# Shaping a minibinder around a phenylalanine

A phenylalanine on one helix marks the middle of this site on methylated-DNA--[protein]-cysteine S-methyltransferase, a DNA repair protein from Thermoflavifilum. The binder has 63 residues and faces it with two helices.

Target: MAVAYQQYLFTSLGWLHIRATDQALTAIQFSEKQGTDQPNELTFRAACQLTEFLEKKRTSFDLPLEFRGTDFQKKVWLALQRIPYGHTITYTELALWLGDEKCIRAAAHASGTNPLLILVPCHRVVGSHGHLTGYAGGLWRKQKLLELEGALAMQAEISW

Starting binder: QKNREELKIREYNLKNFLKTLRKLLRRFEKRGPGGPKEKKRFKKIFKEYLKEYRKIRKELKKQ

Every structure here, and every gain, loss or lack of change, is computed rather than measured. Substitutions always refer to the binder, and each trial is compared with the parent, the best design so far.

## Around target Phe44

True or false: Y12F+E38Q+F42R strengthens predicted binding? Binder Tyr12 rests on target Phe10 and Trp15, while Glu38 and Phe42 lie by target Glu41. False; predicted binding gets much weaker. No reliable complex emerges, so the cause is unclear.

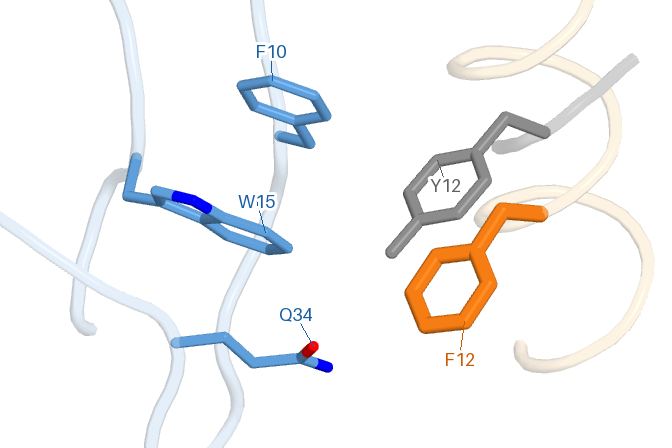
Y12F beside target Phe10, Trp15 and Gln34, with the old side chain gray, the new one orange and the target blue. Each close-up shows one of several predicted models, with close polar atoms joined by dashes; the text goes by what most predictions agree on, which may be fewer bonds.

In what direction, if any, would T20I+K37R move predicted binding? Binder Thr20 touches target Pro39 and Phe44; Lys37 has no regular partner. Upward, and this becomes the parent. Ile20 keeps both contacts and adds target Gln7. Arg37 stays unengaged, so better nonpolar packing at 20 is the likelier reason.

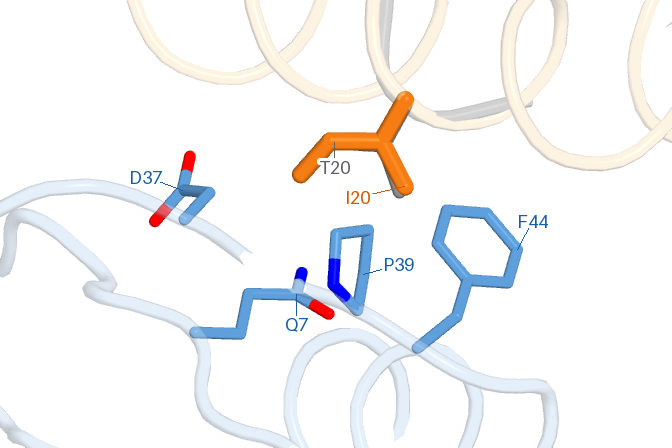
T20I with target Gln7, Asp37, Pro39 and Phe44.

With L21F+L24Q+R27G+F42E, does the modelled binder become less sticky? Its leucines cover target Phe44, Arg27 bonds to the target's Pro39 backbone and Glu41, and Phe42 touches that glutamate. Yes, far less sticky, with no dependable placement. Lost packing and a new acid near target Glu41 may both contribute.

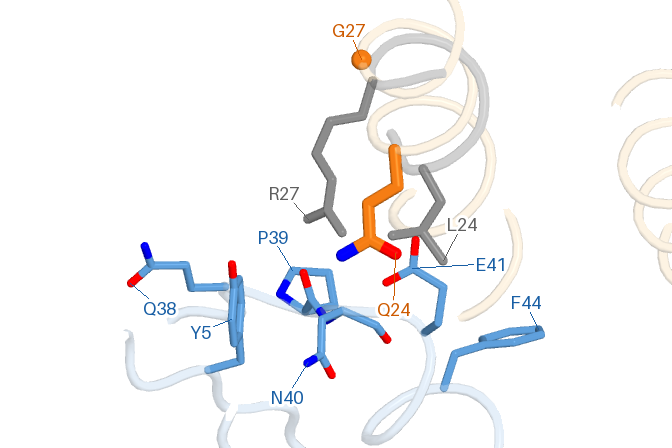
L24Q and R27G with target Pro39, Asn40, Glu41 and Phe44.

Does F17V+L21M+L24Y leave predicted binding intact? All three original side chains, on the first helix, touch target Phe44. No, it impairs it severely. The binder finds no convincing position, perhaps because so much of that ring's covering changes at once.

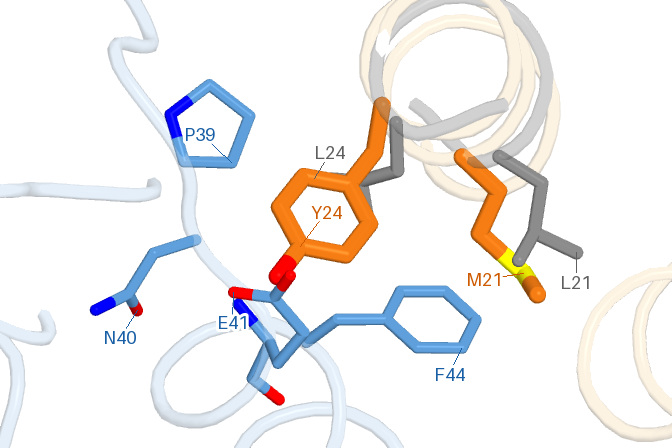
L24Y and L21M with target Pro39, Asn40, Glu41 and Phe44.

Should F17W be considered a gain-of-binding variant in the model? Binder Phe17 sits against target Leu9, Phe44, Ala47 and Cys48. No, it loses predicted binding. Trp17 adds target Thr51, but binder Ile20 leaves target Phe44, suggesting that the larger ring nudges the helix aside.

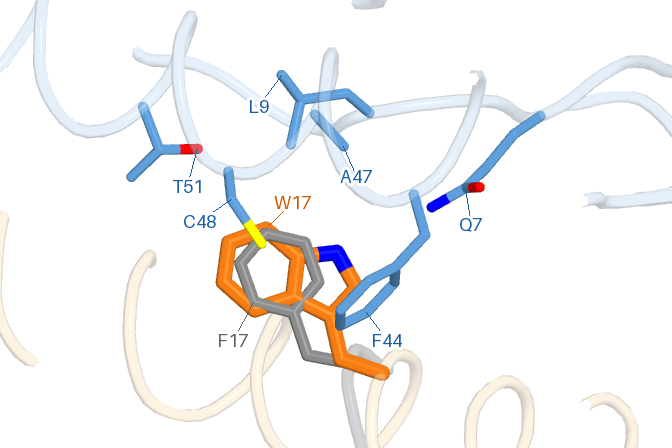
F17W with target Leu9, Phe44, Ala47, Cys48 and Thr51.

Is L24F worth making? Binder Leu24 lies on target Asn40 and Phe44. Probably, yes; a gain in binding is predicted, and it is carried forward. Phe24 also reaches target Pro39 and Glu41. Its broad face apparently outweighs the loss of binder Arg27's backbone hydrogen bond and Ile45's contact with target Phe44.

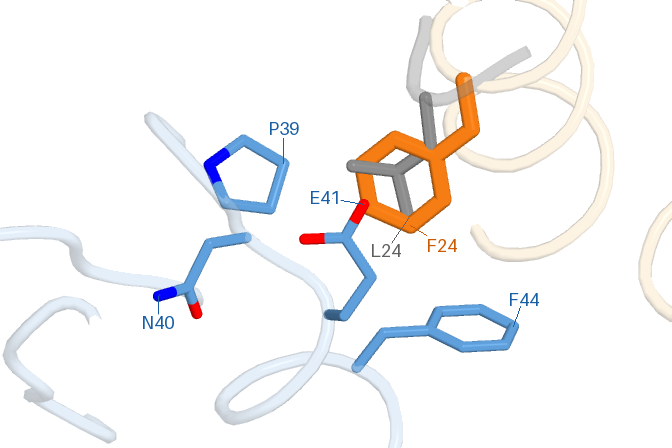
L24F with target Pro39, Asn40, Glu41 and Phe44.

True or false: L21F+F42R strengthens predicted binding? Binder Leu21 touches target Phe44, and Phe42 touches target Glu41. False; it falls sharply, leaving no trustworthy complex. Arginine might seem suited to a glutamate, but it removes an aromatic surface, and Phe21 may crowd its neighbours.

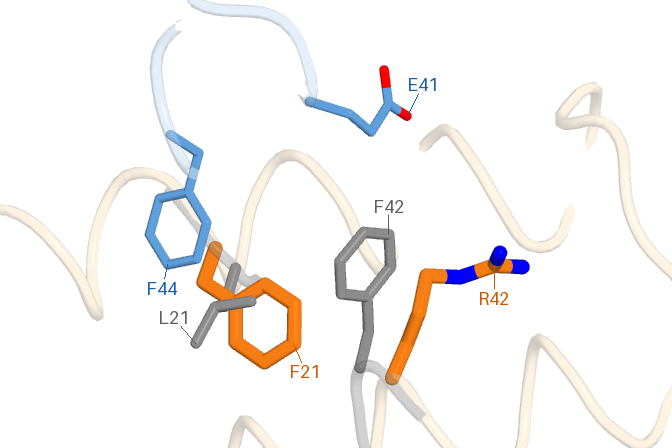
L21F and F42R with target Glu41 and Phe44.

Which way would N13I+F24W move predicted binding? Binder Asn13 hydrogen-bonds to the backbone of target Phe10, and Phe24 spans target Pro39 to Phe44. Steeply downward, with no credible docking. Isoleucine's side chain cannot make that bond and tryptophan may be too bulky, but their effects cannot be separated.

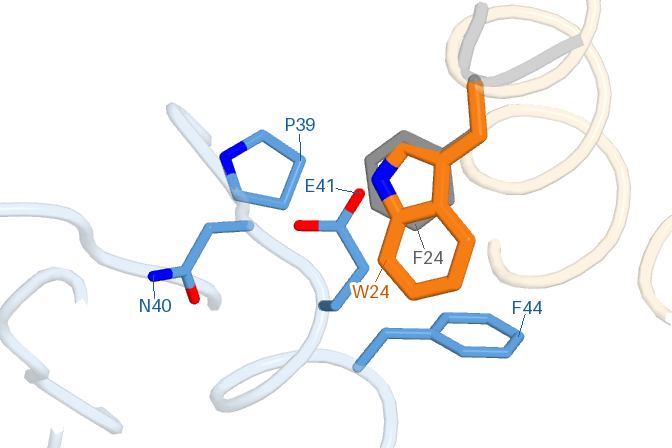
F24W with target Pro39, Asn40, Glu41 and Phe44.

## The second helix and the rim

Does I45M+Y49F make the modelled binder less sticky? On the second helix, Ile45 now lacks a lasting contact, and Tyr49 meets target Cys48. No, it is predicted to become stickier, and both substitutions stay. Met45 reaches target Phe44 while Phe49 retains Cys48. A longer, flexible side chain plausibly fills a gap.

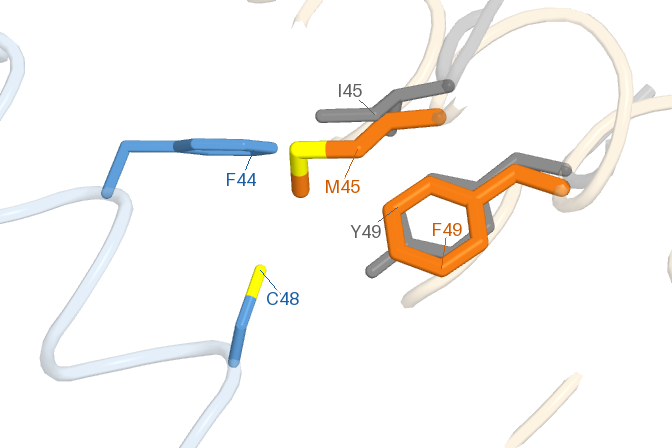
Y49F and I45M with target Phe44 and Cys48.

Does K2W+K23M+E38K leave predicted binding intact? Binder Lys2 is near target Lys57, Lys23 has no stable partner, and Glu38 is near target Glu41. Yes, and it improves it, giving a new parent. Trp2 rests on target Glu55, Met23 on target Pro39, and Lys38 forms a salt bridge with target Glu41. Relieving two like-charge pairings and adding packing could both help.

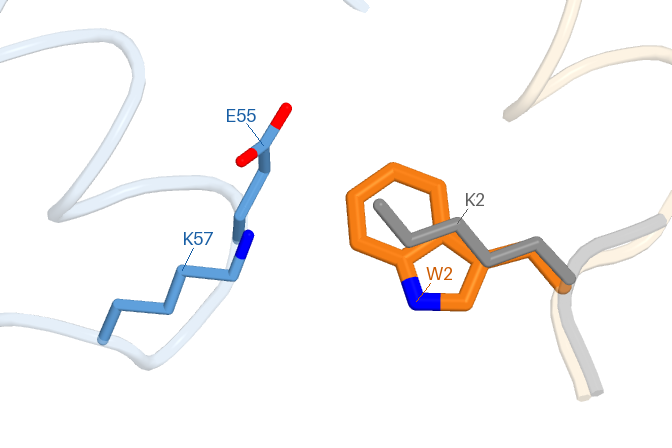
K2W with target Glu55 and Lys57.

## Along target Phe10 and Thr51

Should I9V+Y12Q+F17H+F28Y count as a predicted gain of binding? Binder Ile9 and Tyr12 touch target Phe10, Phe17 lies between target Leu9 and the Phe44 helix, and Phe28 grazes target Glu41. Yes, it gains, and all four are kept. Val9 and Gln12 hold their contacts. His17 hydrogen-bonds to target Thr51, as binder Asn13 now does, and Tyr28 bonds to target Glu41. Binder Lys19 also pairs with target Asp37. These polar links probably outweigh binder Phe49's lost packing.

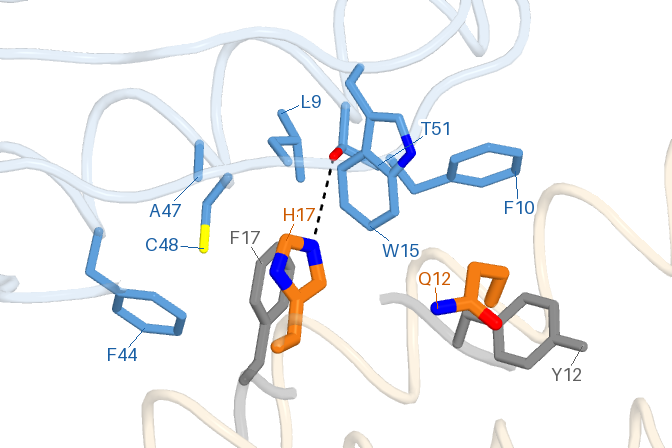
F17H and Y12Q with target Leu9, Phe10, Trp15, Phe44 and Thr51.

Is the partial reversal V9I+H17F worthwhile? Binder Val9 covers target Phe10, Thr11 and Ser12, and His17 bonds to target Thr51. Probably not; binding is predicted to fall. Ile9 touches the same residues, while Phe17 regains target Leu9 but cannot form the hydrogen bond. That points toward histidine's polar ring, without isolating it.

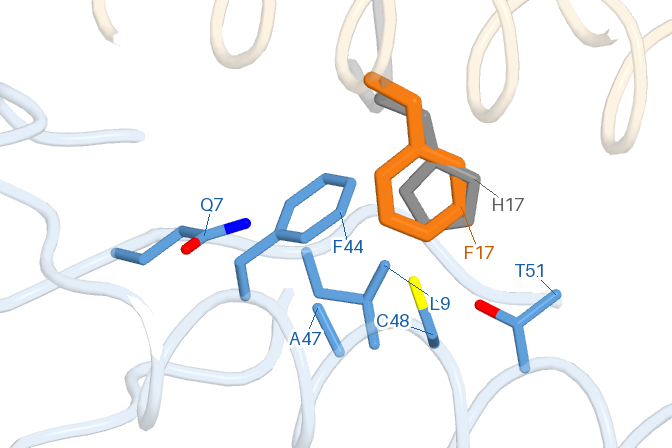
H17F with target Leu9, Phe44, Ala47, Cys48 and Thr51.

True or false: N13A+R41K strengthens predicted binding? Binder Asn13 bonds to target Thr51 and the Phe10 backbone, and Arg41 pairs with target Glu41. False; it is essentially unchanged, and the parent stays. Both replacements only skim the target. New packing by binder Asn16 on target Leu9 and Phe49 on target Cys48 may compensate.

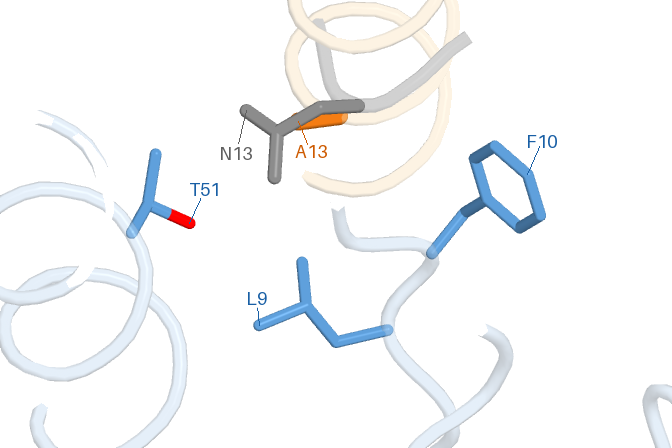
N13A with target Leu9, Phe10 and Thr51.

## Between target Pro39 and Phe44

In what direction, if any, would L21A+K43R move predicted binding? Binder Leu21 touches target Phe44; Lys43 has no consistent partner. Neither way, so the parent is retained. Ala21 hardly reaches the ring and Arg43 remains free, but binder Phe42 and Phe49 now meet target Phe44, possibly making up the difference.

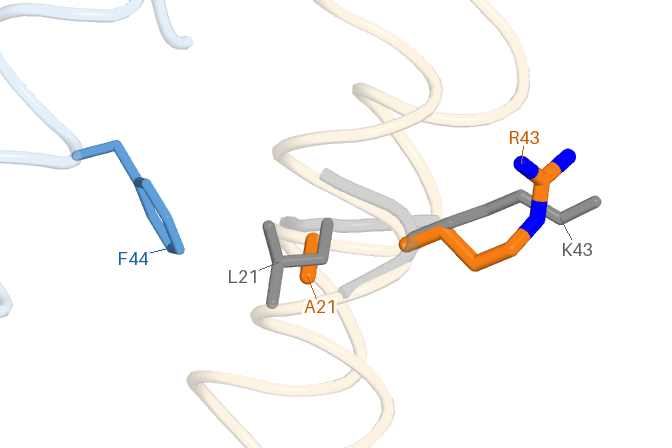
L21A and K43R with target Phe44.

With V9I+I20Q+F42W, does the modelled binder become less sticky? Binder Val9 lies by target Phe10, Ile20 against target Gln7, Asp37, Pro39 and Phe44, and Phe42 on target Glu41. Yes, much less, and its placement becomes uncertain. A polar amide between proline and phenylalanine is one suspect, though Ile9 and Trp42 could contribute.

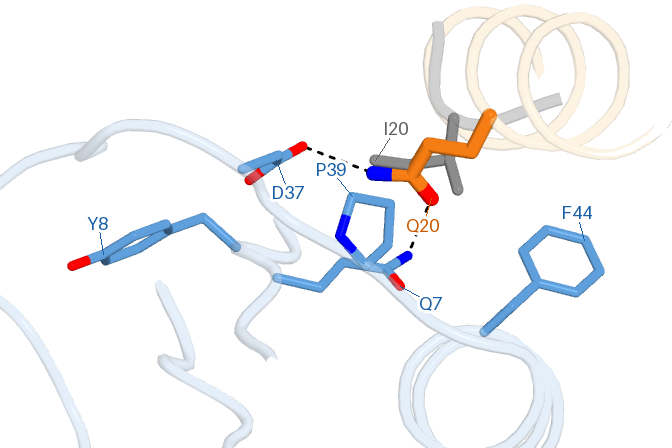
I20Q with target Gln7, Asp37, Pro39 and Phe44.

Does F24Y+Y28H leave predicted binding intact? Binder Phe24 covers target Pro39, Asn40 and Phe44, and Tyr28 bonds to target Glu41. No, it impairs it. Tyr24 keeps only Asn40, and His28 loses hold of the target. The added hydroxyl may displace one ring, while the shorter histidine seems unable to reach the glutamate.

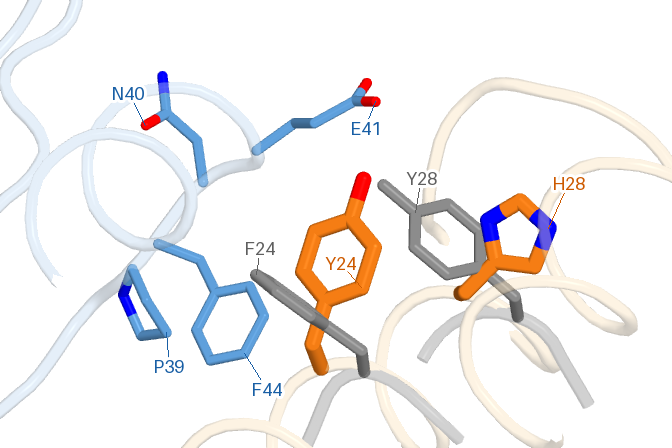
F24Y and Y28H with target Pro39, Asn40, Glu41 and Phe44.

Should R10Y+I20E be considered a gain-of-binding variant in the model? Binder Arg10 forms a salt bridge with target Glu55, near target Lys57, and Ile20 sits among target Asp37, Pro39 and Phe44. No, it loses predicted binding heavily, and no well-defined complex forms. Tyrosine cannot keep the salt bridge, and glutamate would likely bury a charge beside another acid.

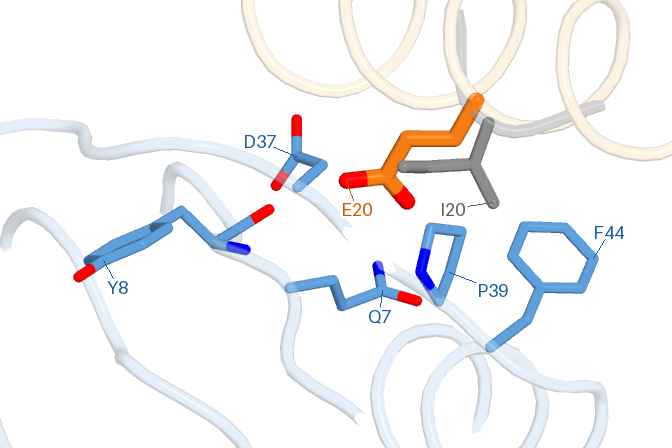
I20E with target Gln7, Asp37, Pro39 and Phe44.

## What the target wants

The best design is the one produced by I9V+Y12Q+F17H+F28Y. Its modelled interface is confident, and it is predicted to bind far better than the start.

Final binder: QWNREELKVREQNLKNHLKILRMFLRRYEKRGPGGPRKKKRFKKMFKEFLKEYRKIRKELKKQ

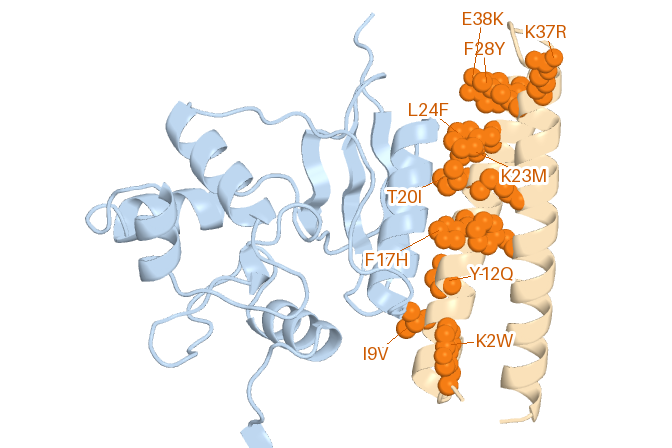
The final complex, with the target pale blue, the binder pale orange and side chains that differ from the start as orange spheres.

The predictions favor a nonpolar cover over target Pro39 and Phe44, built from binder Ile20, Met23, Phe24 and Met45. Only Phe24 shows its benefit as a single substitution. At binder position 17 they favor a modest ring able to hydrogen-bond to target Thr51.

Around that core, they favor partners for the target's acids: binder Tyr28 and Lys38 for Glu41, Lys19 for Asp37, and Arg10 and Trp2 for Glu55. Binder positions 13 and 21 appear to tolerate alanine.

They argue against tryptophan at binder position 17. With less certainty, since these came in combinations, they also disfavor glutamine or glutamate at 20, polar or oversized side chains at 24, phenylalanine at 21, and replacing Phe42.